# Nanobody mutants against a HicA family toxin

The target is a type II toxin-antitoxin system HicA family toxin from Thermoproteota.

Target sequence: MPVGRRYTAYRRVVEELGLRQLDVYRYKDHDELRLLTPSGEVKLVKLPRRRDEMTVEEFREFLRRELGL

Starting nanobody, numbered sequentially along the chain: QVQLVESGGGLVQAGGSLRLSCAASGFTSDDYVVAWFRRAPGKEREFVAAIVLKGGITLYTDSVKGRFTISRDHAKNTVSLQMNSLRPEDTAVYYCAAVDLSSGTYAEYKYWGQGTRVTVSA

Co-folded model of the target and the binder:
């Protein structure tokens, strides 16, 4: 199991969208991300699944839709 | 309990520099984001820069990137905004604000200072 590499791609997406990842809360069936947004707001985003259960493109599209980017 | 007091505003010529300070009291941990916002006359308040106290992550609005630097003095419990190469469009009242990251899953800028005025003359 590659340590850290799977989550590096997801964190890169976060940064490419102009966000900063503050925290990740990992639950049995999903992840939640606490993010600093380009408007200076702190938001909690609940993912529909764990990050490793989403493609990078699914993850990107979900964040864009959820945050109105 | 949390109190924020801005200082360092004033009148400066274009191209000049100012350093704003935000004296913070009542923080019980480093679980805060401290940010500077500004409001120009007739405009909405806009984000300028933020620093996450734990770990020092920073974020800047595009118009100030490379000119402004947000930093923290841990010993003095202050957050500063160094503003270089000032332009007339930087004229605004500057506000220090804070978000308590430990207060739950949802966090807002709940604490605000009274503001310090910056005027940049041509």

All structures and binding effects here are predicted by computation, not measured in a laboratory.

## Leu59 to Gly

Problem: True or false: Leu59 to Gly is predicted to cost the binder some of its binding.

Solution: True, predicted binding is lost, and the starting design remains the baseline. In CDR2, Leu59 rests against the target's Arg20 and Leu36. Glycine has no side chain to cover them, which may be why the mutant has no reliable pose.

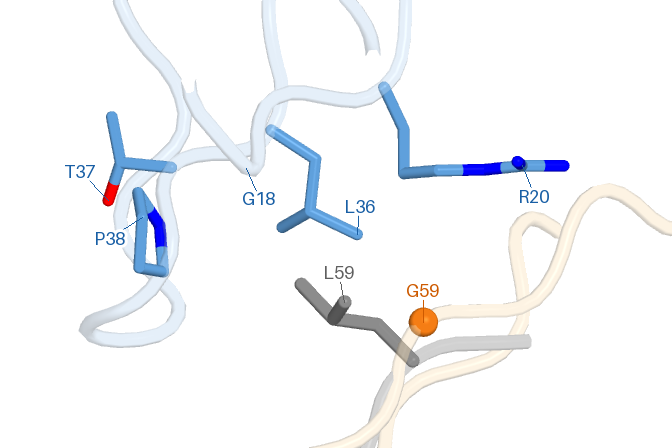
Leu59 to Gly, with the old side chain in gray, the new residue in orange, and target residues including Arg20 and Leu36 in blue. Dashes in these pictures mark polar contacts in a single prediction; some don't hold up in repeat predictions, and the text doesn't count them.

## Ala107 to Glu

Problem: Explain what Ala107 to Glu does to predicted binding.

Solution: It impairs predicted binding. Ala107, in CDR3, only grazes the target's Val42, and the mutant cannot be placed with confidence. A charged carboxylate is probably a poor neighbor for that nonpolar side chain.

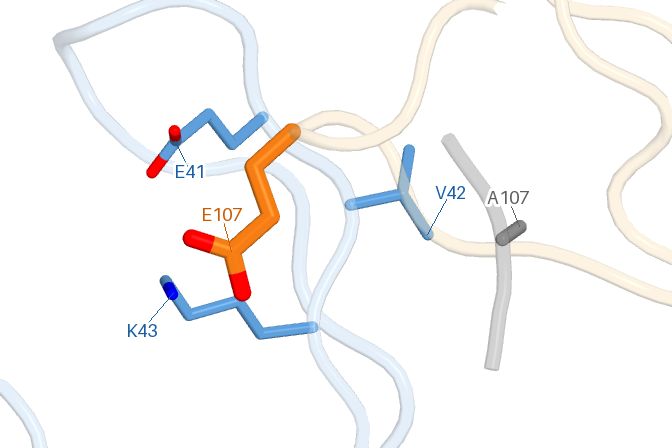
Ala107 to Glu, overlaid on the baseline pose near target Glu41, Val42 and Lys43.

## Leu59 to Phe

Problem: Explain whether the Leu59 to Phe mutant gains or loses predicted affinity relative to the baseline.

Solution: It loses predicted affinity. Leucine's packing against target Arg20 and Leu36 gives way to an uncertain pose. Phenylalanine is also hydrophobic, so shape seems to matter: its rigid ring may not fit this surface.

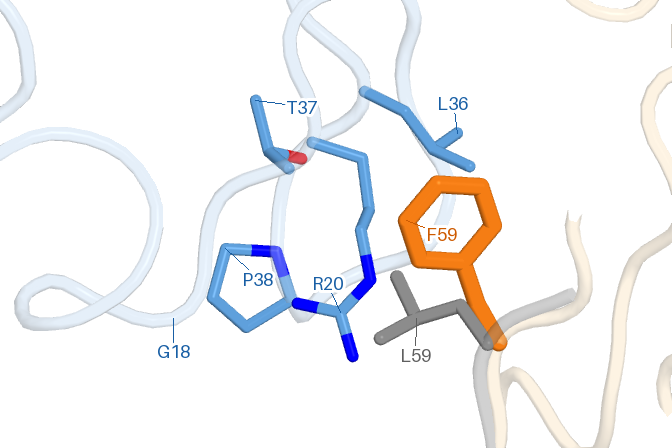
Leu59 to Phe, overlaid on the baseline pose near target Arg20, Leu36 and Pro38.

## Ala50 to Gln and Tyr109 to Val

Problem: Would you keep or drop a mutant combining Ala50 to Gln with Tyr109 to Val?

Solution: Drop it; modelled binding suffers. Ala50 in CDR2 brushes target Leu36, while Tyr109 in CDR3 lies against target Gly40 and hydrogen-bonds to its backbone. No dependable pose emerges for the mutant. Glutamine adds polar bulk and valine removes the ring and hydroxyl, so either could be responsible.

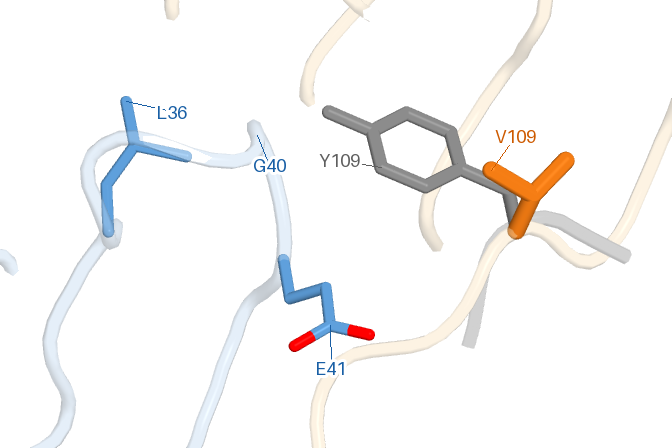
Tyr109 to Val, overlaid on the baseline pose with target Leu36, Gly40 and Glu41.

## Ala107 to Tyr

Problem: Compare the Ala107 to Tyr mutant with the baseline: which is expected to bind more tightly?

Solution: The mutant is predicted to, and it becomes the baseline. Where alanine scarcely reached target Val42, tyrosine packs against both Val42 and Arg34 and hydrogen-bonds to the arginine. A ring with a polar tip appears well suited to this partly nonpolar, partly charged patch.

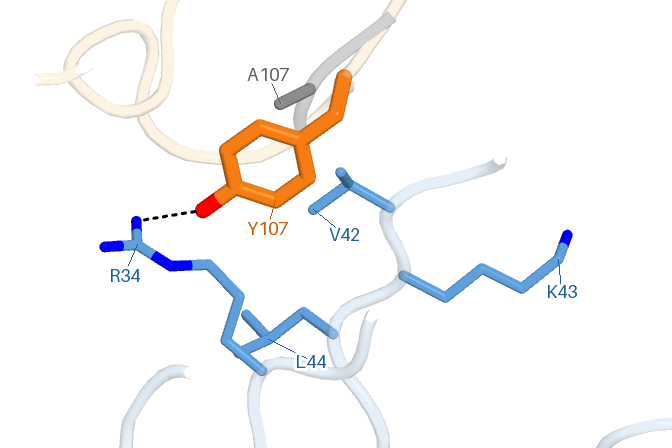
Ala107 to Tyr beside target Arg34, Val42, Lys43 and Leu44.

## Tyr109 to Leu

Problem: True or false: Tyr109 to Leu would cost the binder some predicted binding.

Solution: True, computed binding falls. Tyrosine's packing and hydrogen bond at target Gly40 disappear, leucine finds no lasting contact, and the binder sits differently. Hydrophobicity alone seems unable to replace an aromatic side chain that can bond to the backbone.

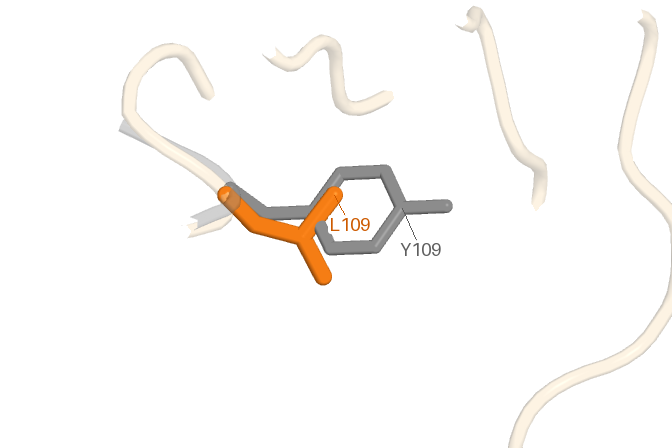
Tyr109 to Leu, with the baseline binder overlaid on the new pose.

## Val52 to Ala and Leu59 to Met

Problem: Explain what Val52 to Ala and Leu59 to Met together do to predicted binding.

Solution: They greatly enhance predicted binding, and both CDR2 mutations join Tyr107 in the baseline. Val52 skimmed target Leu22 and Leu36, whereas alanine skims only Leu22. Met59 keeps leucine's contacts with target Arg20 and Leu36 and adds Leu19, Thr37 and Pro38. Elsewhere, the binder's Val33, Phe47 and Ile57 gain packing against target Val42, Pro38 and Leu22, respectively.

Flexible methionine may follow the surface better while the smaller alanine lets the binder settle closer. Because they change together, neither can take the credit alone.

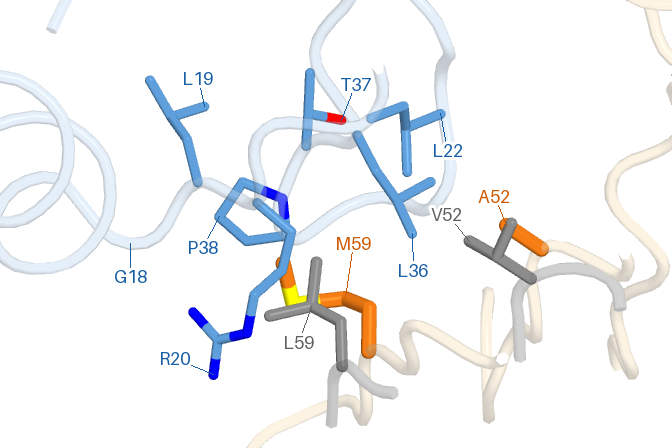
Val52 to Ala and Leu59 to Met with target Leu19, Arg20, Leu22, Leu36, Thr37 and Pro38.

## Glu108 to Thr

Problem: Does the Glu108 to Thr mutant gain or lose predicted affinity against the baseline?

Solution: It gains predicted affinity, and Thr108 is carried forward. Neither residue at this CDR3 position touches the target consistently, so the contacts do not explain the gain.

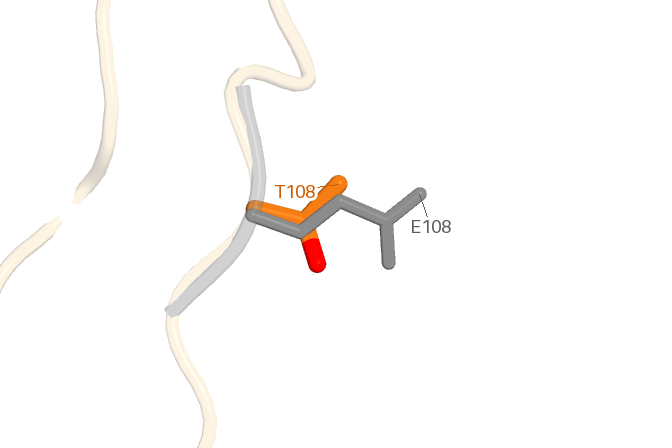
Close-up of Glu108 to Thr.

## Leu101 to Glu and Tyr109 to Gly

Problem: Would you keep or drop the mutant with Leu101 to Glu and Tyr109 to Gly?

Solution: Drop it; predicted binding suffers badly. Leu101, in CDR3, makes a backbone hydrogen bond to target Arg34 and packs against Arg34 and Val42, while Tyr109 holds target Gly40. The mutant has no trustworthy pose. Both footholds are probably disturbed, though this pair cannot separate their effects.

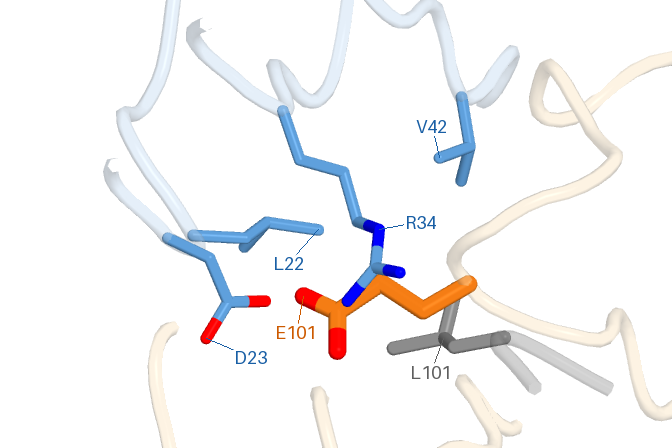
Leu101 to Glu, overlaid on the baseline pose near target Asp23, Arg34 and Val42.

## Ala50 to Gly

Problem: Which is expected to bind more tightly, the Ala50 to Gly mutant or the baseline?

Solution: The baseline has the tighter predicted binding. Its Ala50 now packs against target Leu36, and glycine loses that contact. Even one methyl group seems to fill useful space, although glycine's added flexibility could also contribute.

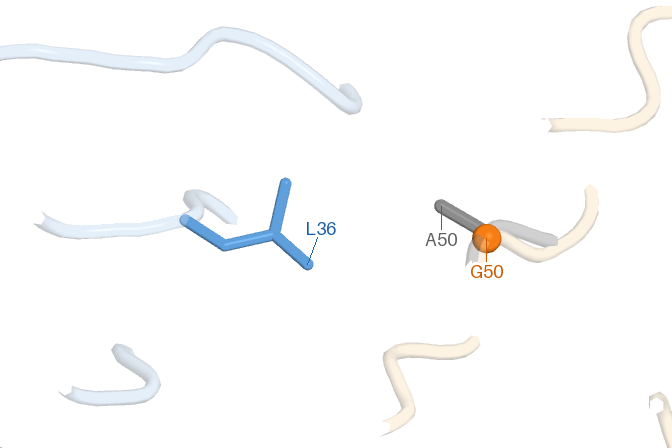
Ala50 to Gly beside target Leu36.

## Val33 to Ala

Problem: True or false: Val33 to Ala is expected to cost the binder some binding.

Solution: True, and the predicted loss is large. Val33, in CDR1, sits against target Val42; with alanine, no convincing pose is found. Removing two methyl groups probably leaves a gap in a closely fitted hydrophobic contact.

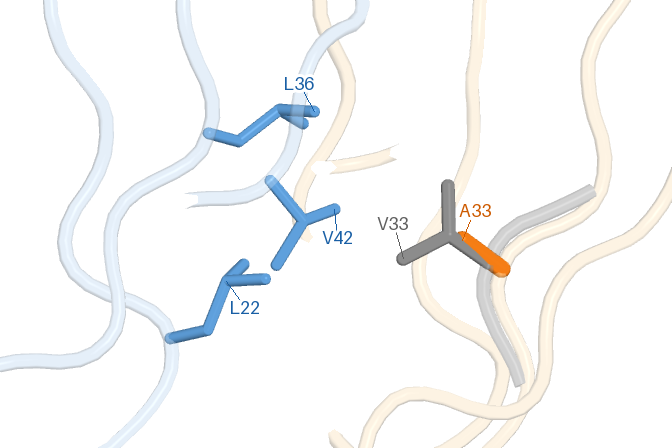
Val33 to Ala, overlaid on the baseline pose near target Leu22, Leu36 and Val42.

## Leu101 to Gln

Problem: Explain what Leu101 to Gln does to modelled binding.

Solution: It severely impairs modelled binding. Leucine lies against target Arg34 and Val42, whereas the mutant's placement is uncertain. Glutamine could in principle keep the backbone hydrogen bond to Arg34, which suggests that leucine's nonpolar packing is what is missed.

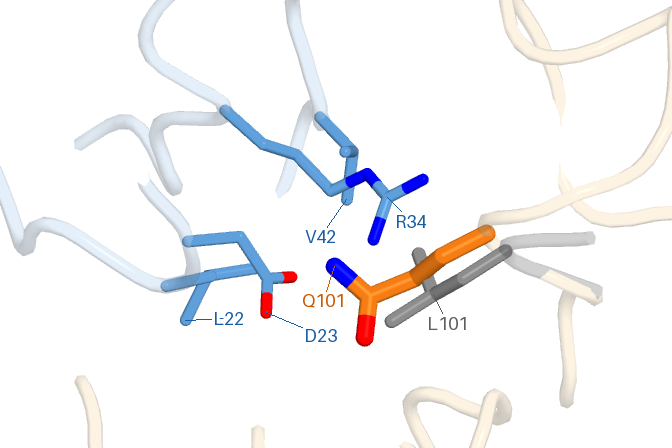
Leu101 to Gln, overlaid on the baseline pose near target Leu22, Arg34 and Val42.

## Tyr109 to Thr

Problem: Explain whether the Tyr109 to Thr mutant gains or loses computed affinity relative to the baseline.

Solution: It loses a great deal of computed affinity. The hydrogen bond and packing at target Gly40 vanish, threonine makes no stable contact, and the pose changes. Threonine has a hydroxyl too, but presumably on too short a side chain to reach.

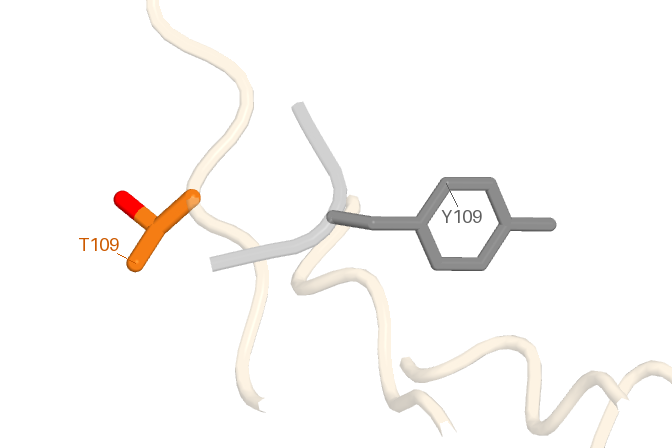
Tyr109 to Thr, with the baseline binder overlaid on the new pose.

## Ala50 to Tyr and Tyr107 to Leu

Problem: Would you keep or drop the mutant pairing Ala50 to Tyr with Tyr107 to Leu?

Solution: Drop it; predicted binding falls sharply. In the baseline, Ala50 meets target Leu36, and Tyr107 hydrogen-bonds to target Arg34 while lying against Arg34, Val42 and Lys43. The mutant yields no clear pose. A ring at position 50 may crowd the interface, and leucine's side chain cannot hydrogen-bond, but their shares of the loss are unknown.

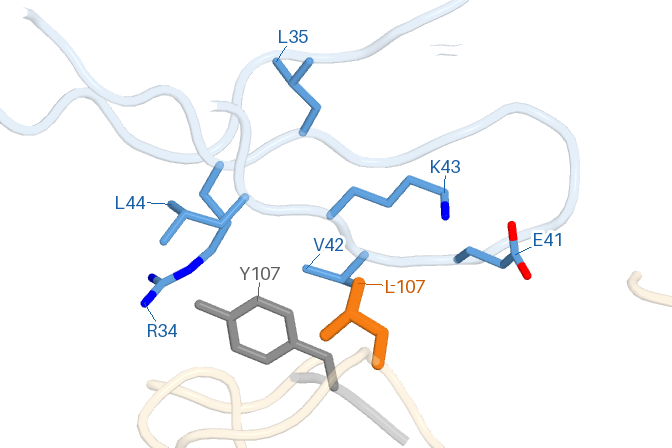
Tyr107 to Leu, overlaid on the baseline pose near target Arg34, Val42 and Lys43.

## Leu101 to Glu

Problem: Compare Leu101 to Glu alone with the baseline: which is predicted to bind more tightly?

Solution: The baseline, by a wide predicted margin. Leucine's contacts with target Arg34 and Val42 give way to an unreliable pose, even with the binder's Tyr109 intact. Glutamate might look like a partner for arginine, but it fares poorly just as glutamine does, suggesting that this site needs a nonpolar side chain.

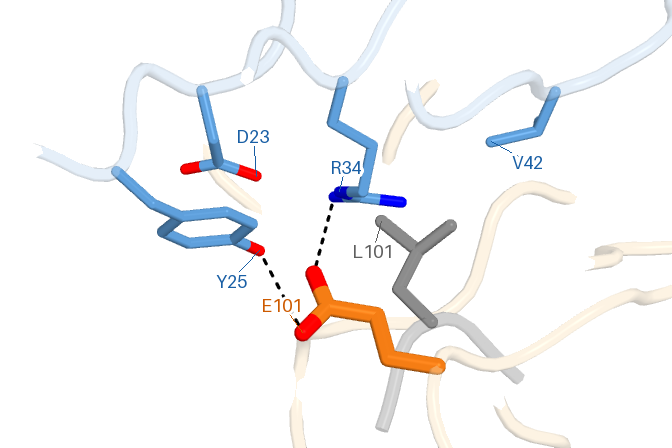
Leu101 to Glu with target Asp23, Tyr25, Arg34 and Val42.

## Ile57 to Trp

Problem: True or false: Ile57 to Trp would cost the binder some modelled binding.

Solution: True, modelled binding weakens. Ile57, in CDR2, rests on target Arg20 and Leu22. Tryptophan keeps both and reaches target Arg11, while the binder's Thr58 gains a backbone hydrogen bond to Arg20. These contacts do not account for the loss, a reminder that touching more of the target need not help.

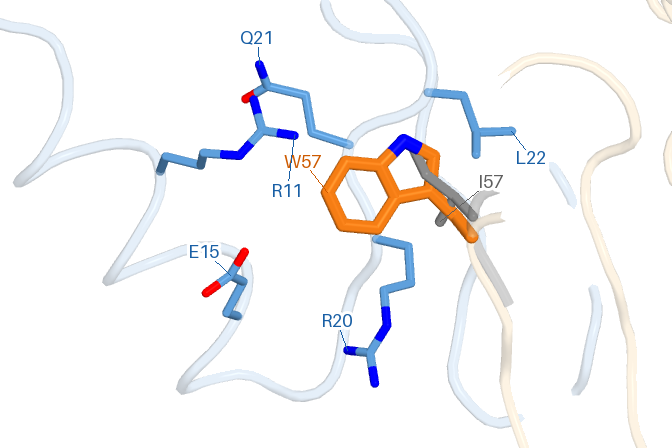
Ile57 to Trp with target Arg11, Arg20 and Leu22.

## Lys54 to Arg

Problem: Explain what Lys54 to Arg does to predicted binding.

Solution: It leaves predicted binding essentially unchanged, so the baseline keeps lysine. Lys54, in CDR2, only just reaches target Asp23. Arginine forms a salt bridge with that aspartate but also brings its positive charge near target Arg34, so attraction and repulsion may cancel.

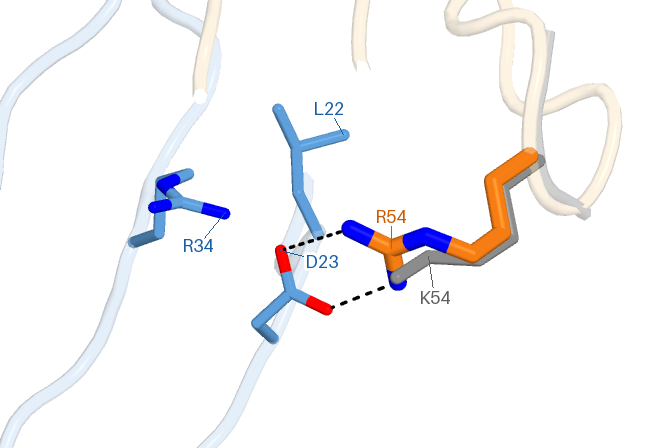
Lys54 to Arg with target Leu22, Asp23 and Arg34.

## Ala52 to Ile

Problem: Does the Ala52 to Ile mutant gain or lose predicted affinity against the baseline?

Solution: It loses predicted affinity heavily. Ala52 lightly touches target Leu22, and the isoleucine mutant cannot be positioned reliably. There is probably too little room for a branched side chain, which fits the earlier gain when valine gave way to alanine alongside Leu59 to Met.

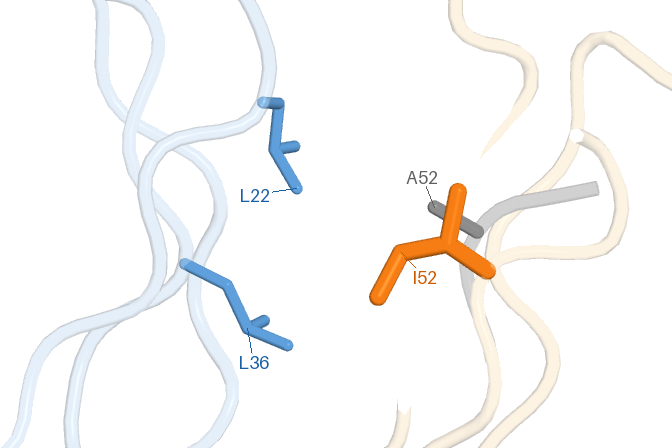
Ala52 to Ile, overlaid on the baseline pose near target Leu22 and Leu36.

## Ile57 to Ala

Problem: Would you keep the Ile57 to Ala mutant or drop it?

Solution: Either way; predicted binding hardly shifts, and the baseline retains isoleucine. Alanine still meets target Arg20 but loses Leu22, while the binder's Thr58 gains a backbone hydrogen bond to Arg20. That bond may offset the lost packing, although it also appears with tryptophan and so guarantees no benefit.

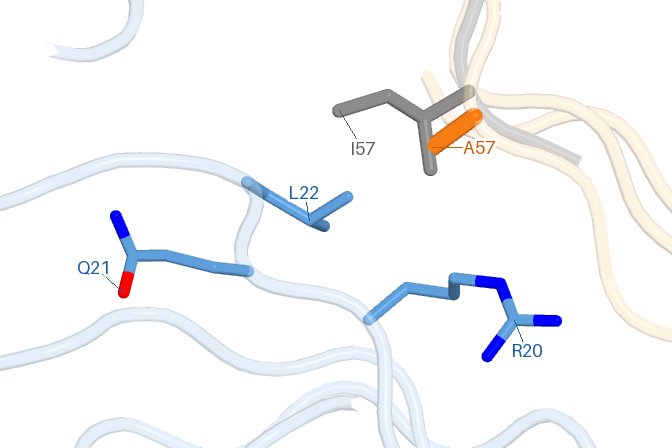
Ile57 to Ala with target Arg20, Gln21 and Leu22.

## The best design and what this target wants

The best design carries Val52 to Ala, Leu59 to Met, Ala107 to Tyr and Glu108 to Thr. It is predicted to bind far better than the starting nanobody, with a confidently modelled interface.

Final sequence: QVQLVESGGGLVQAGGSLRLSCAASGFTSDDYVVAWFRRAPGKEREFVAAIALKGGITMYTDSVKGRFTISRDHAKNTVSLQMNSLRPEDTAVYYCAAVDLSSGTYYTYKYWGQGTRVTVSA

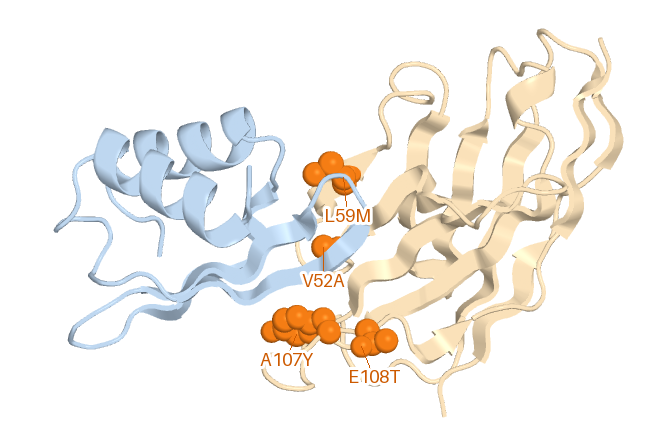
The final complex, with the target in pale blue, the binder in pale orange, and side chains that differ from the start as orange spheres.

The predictions favor closely fitted nonpolar side chains over the target's strands. The binder's Val33 and Leu101 cover target Val42, and Leu101 also engages Arg34. In CDR2, they favor flexible Met59 across target Leu19, Arg20 and Leu36 through Pro38, together with small alanines at positions 50 and 52.

They also favor two CDR3 tyrosines that combine packing with hydrogen bonds: Tyr107 at target Arg34 and Tyr109 at the backbone of target Gly40. Threonine is preferred to glutamate at binder position 108, for reasons unknown, while position 54 tolerates arginine and 57 tolerates alanine. The binder's framework Phe47 covers the target loop from Pro38 to Gly40, and its Thr105 meets target Leu44, but no mutant tests either.

By these predictions, a binder should avoid polar or charged replacements for Leu101, shrinking Val33, added bulk at 52, glycine at 50 or 59, phenylalanine at 59, tryptophan at 57, glutamate at 107, and giving up Tyr109.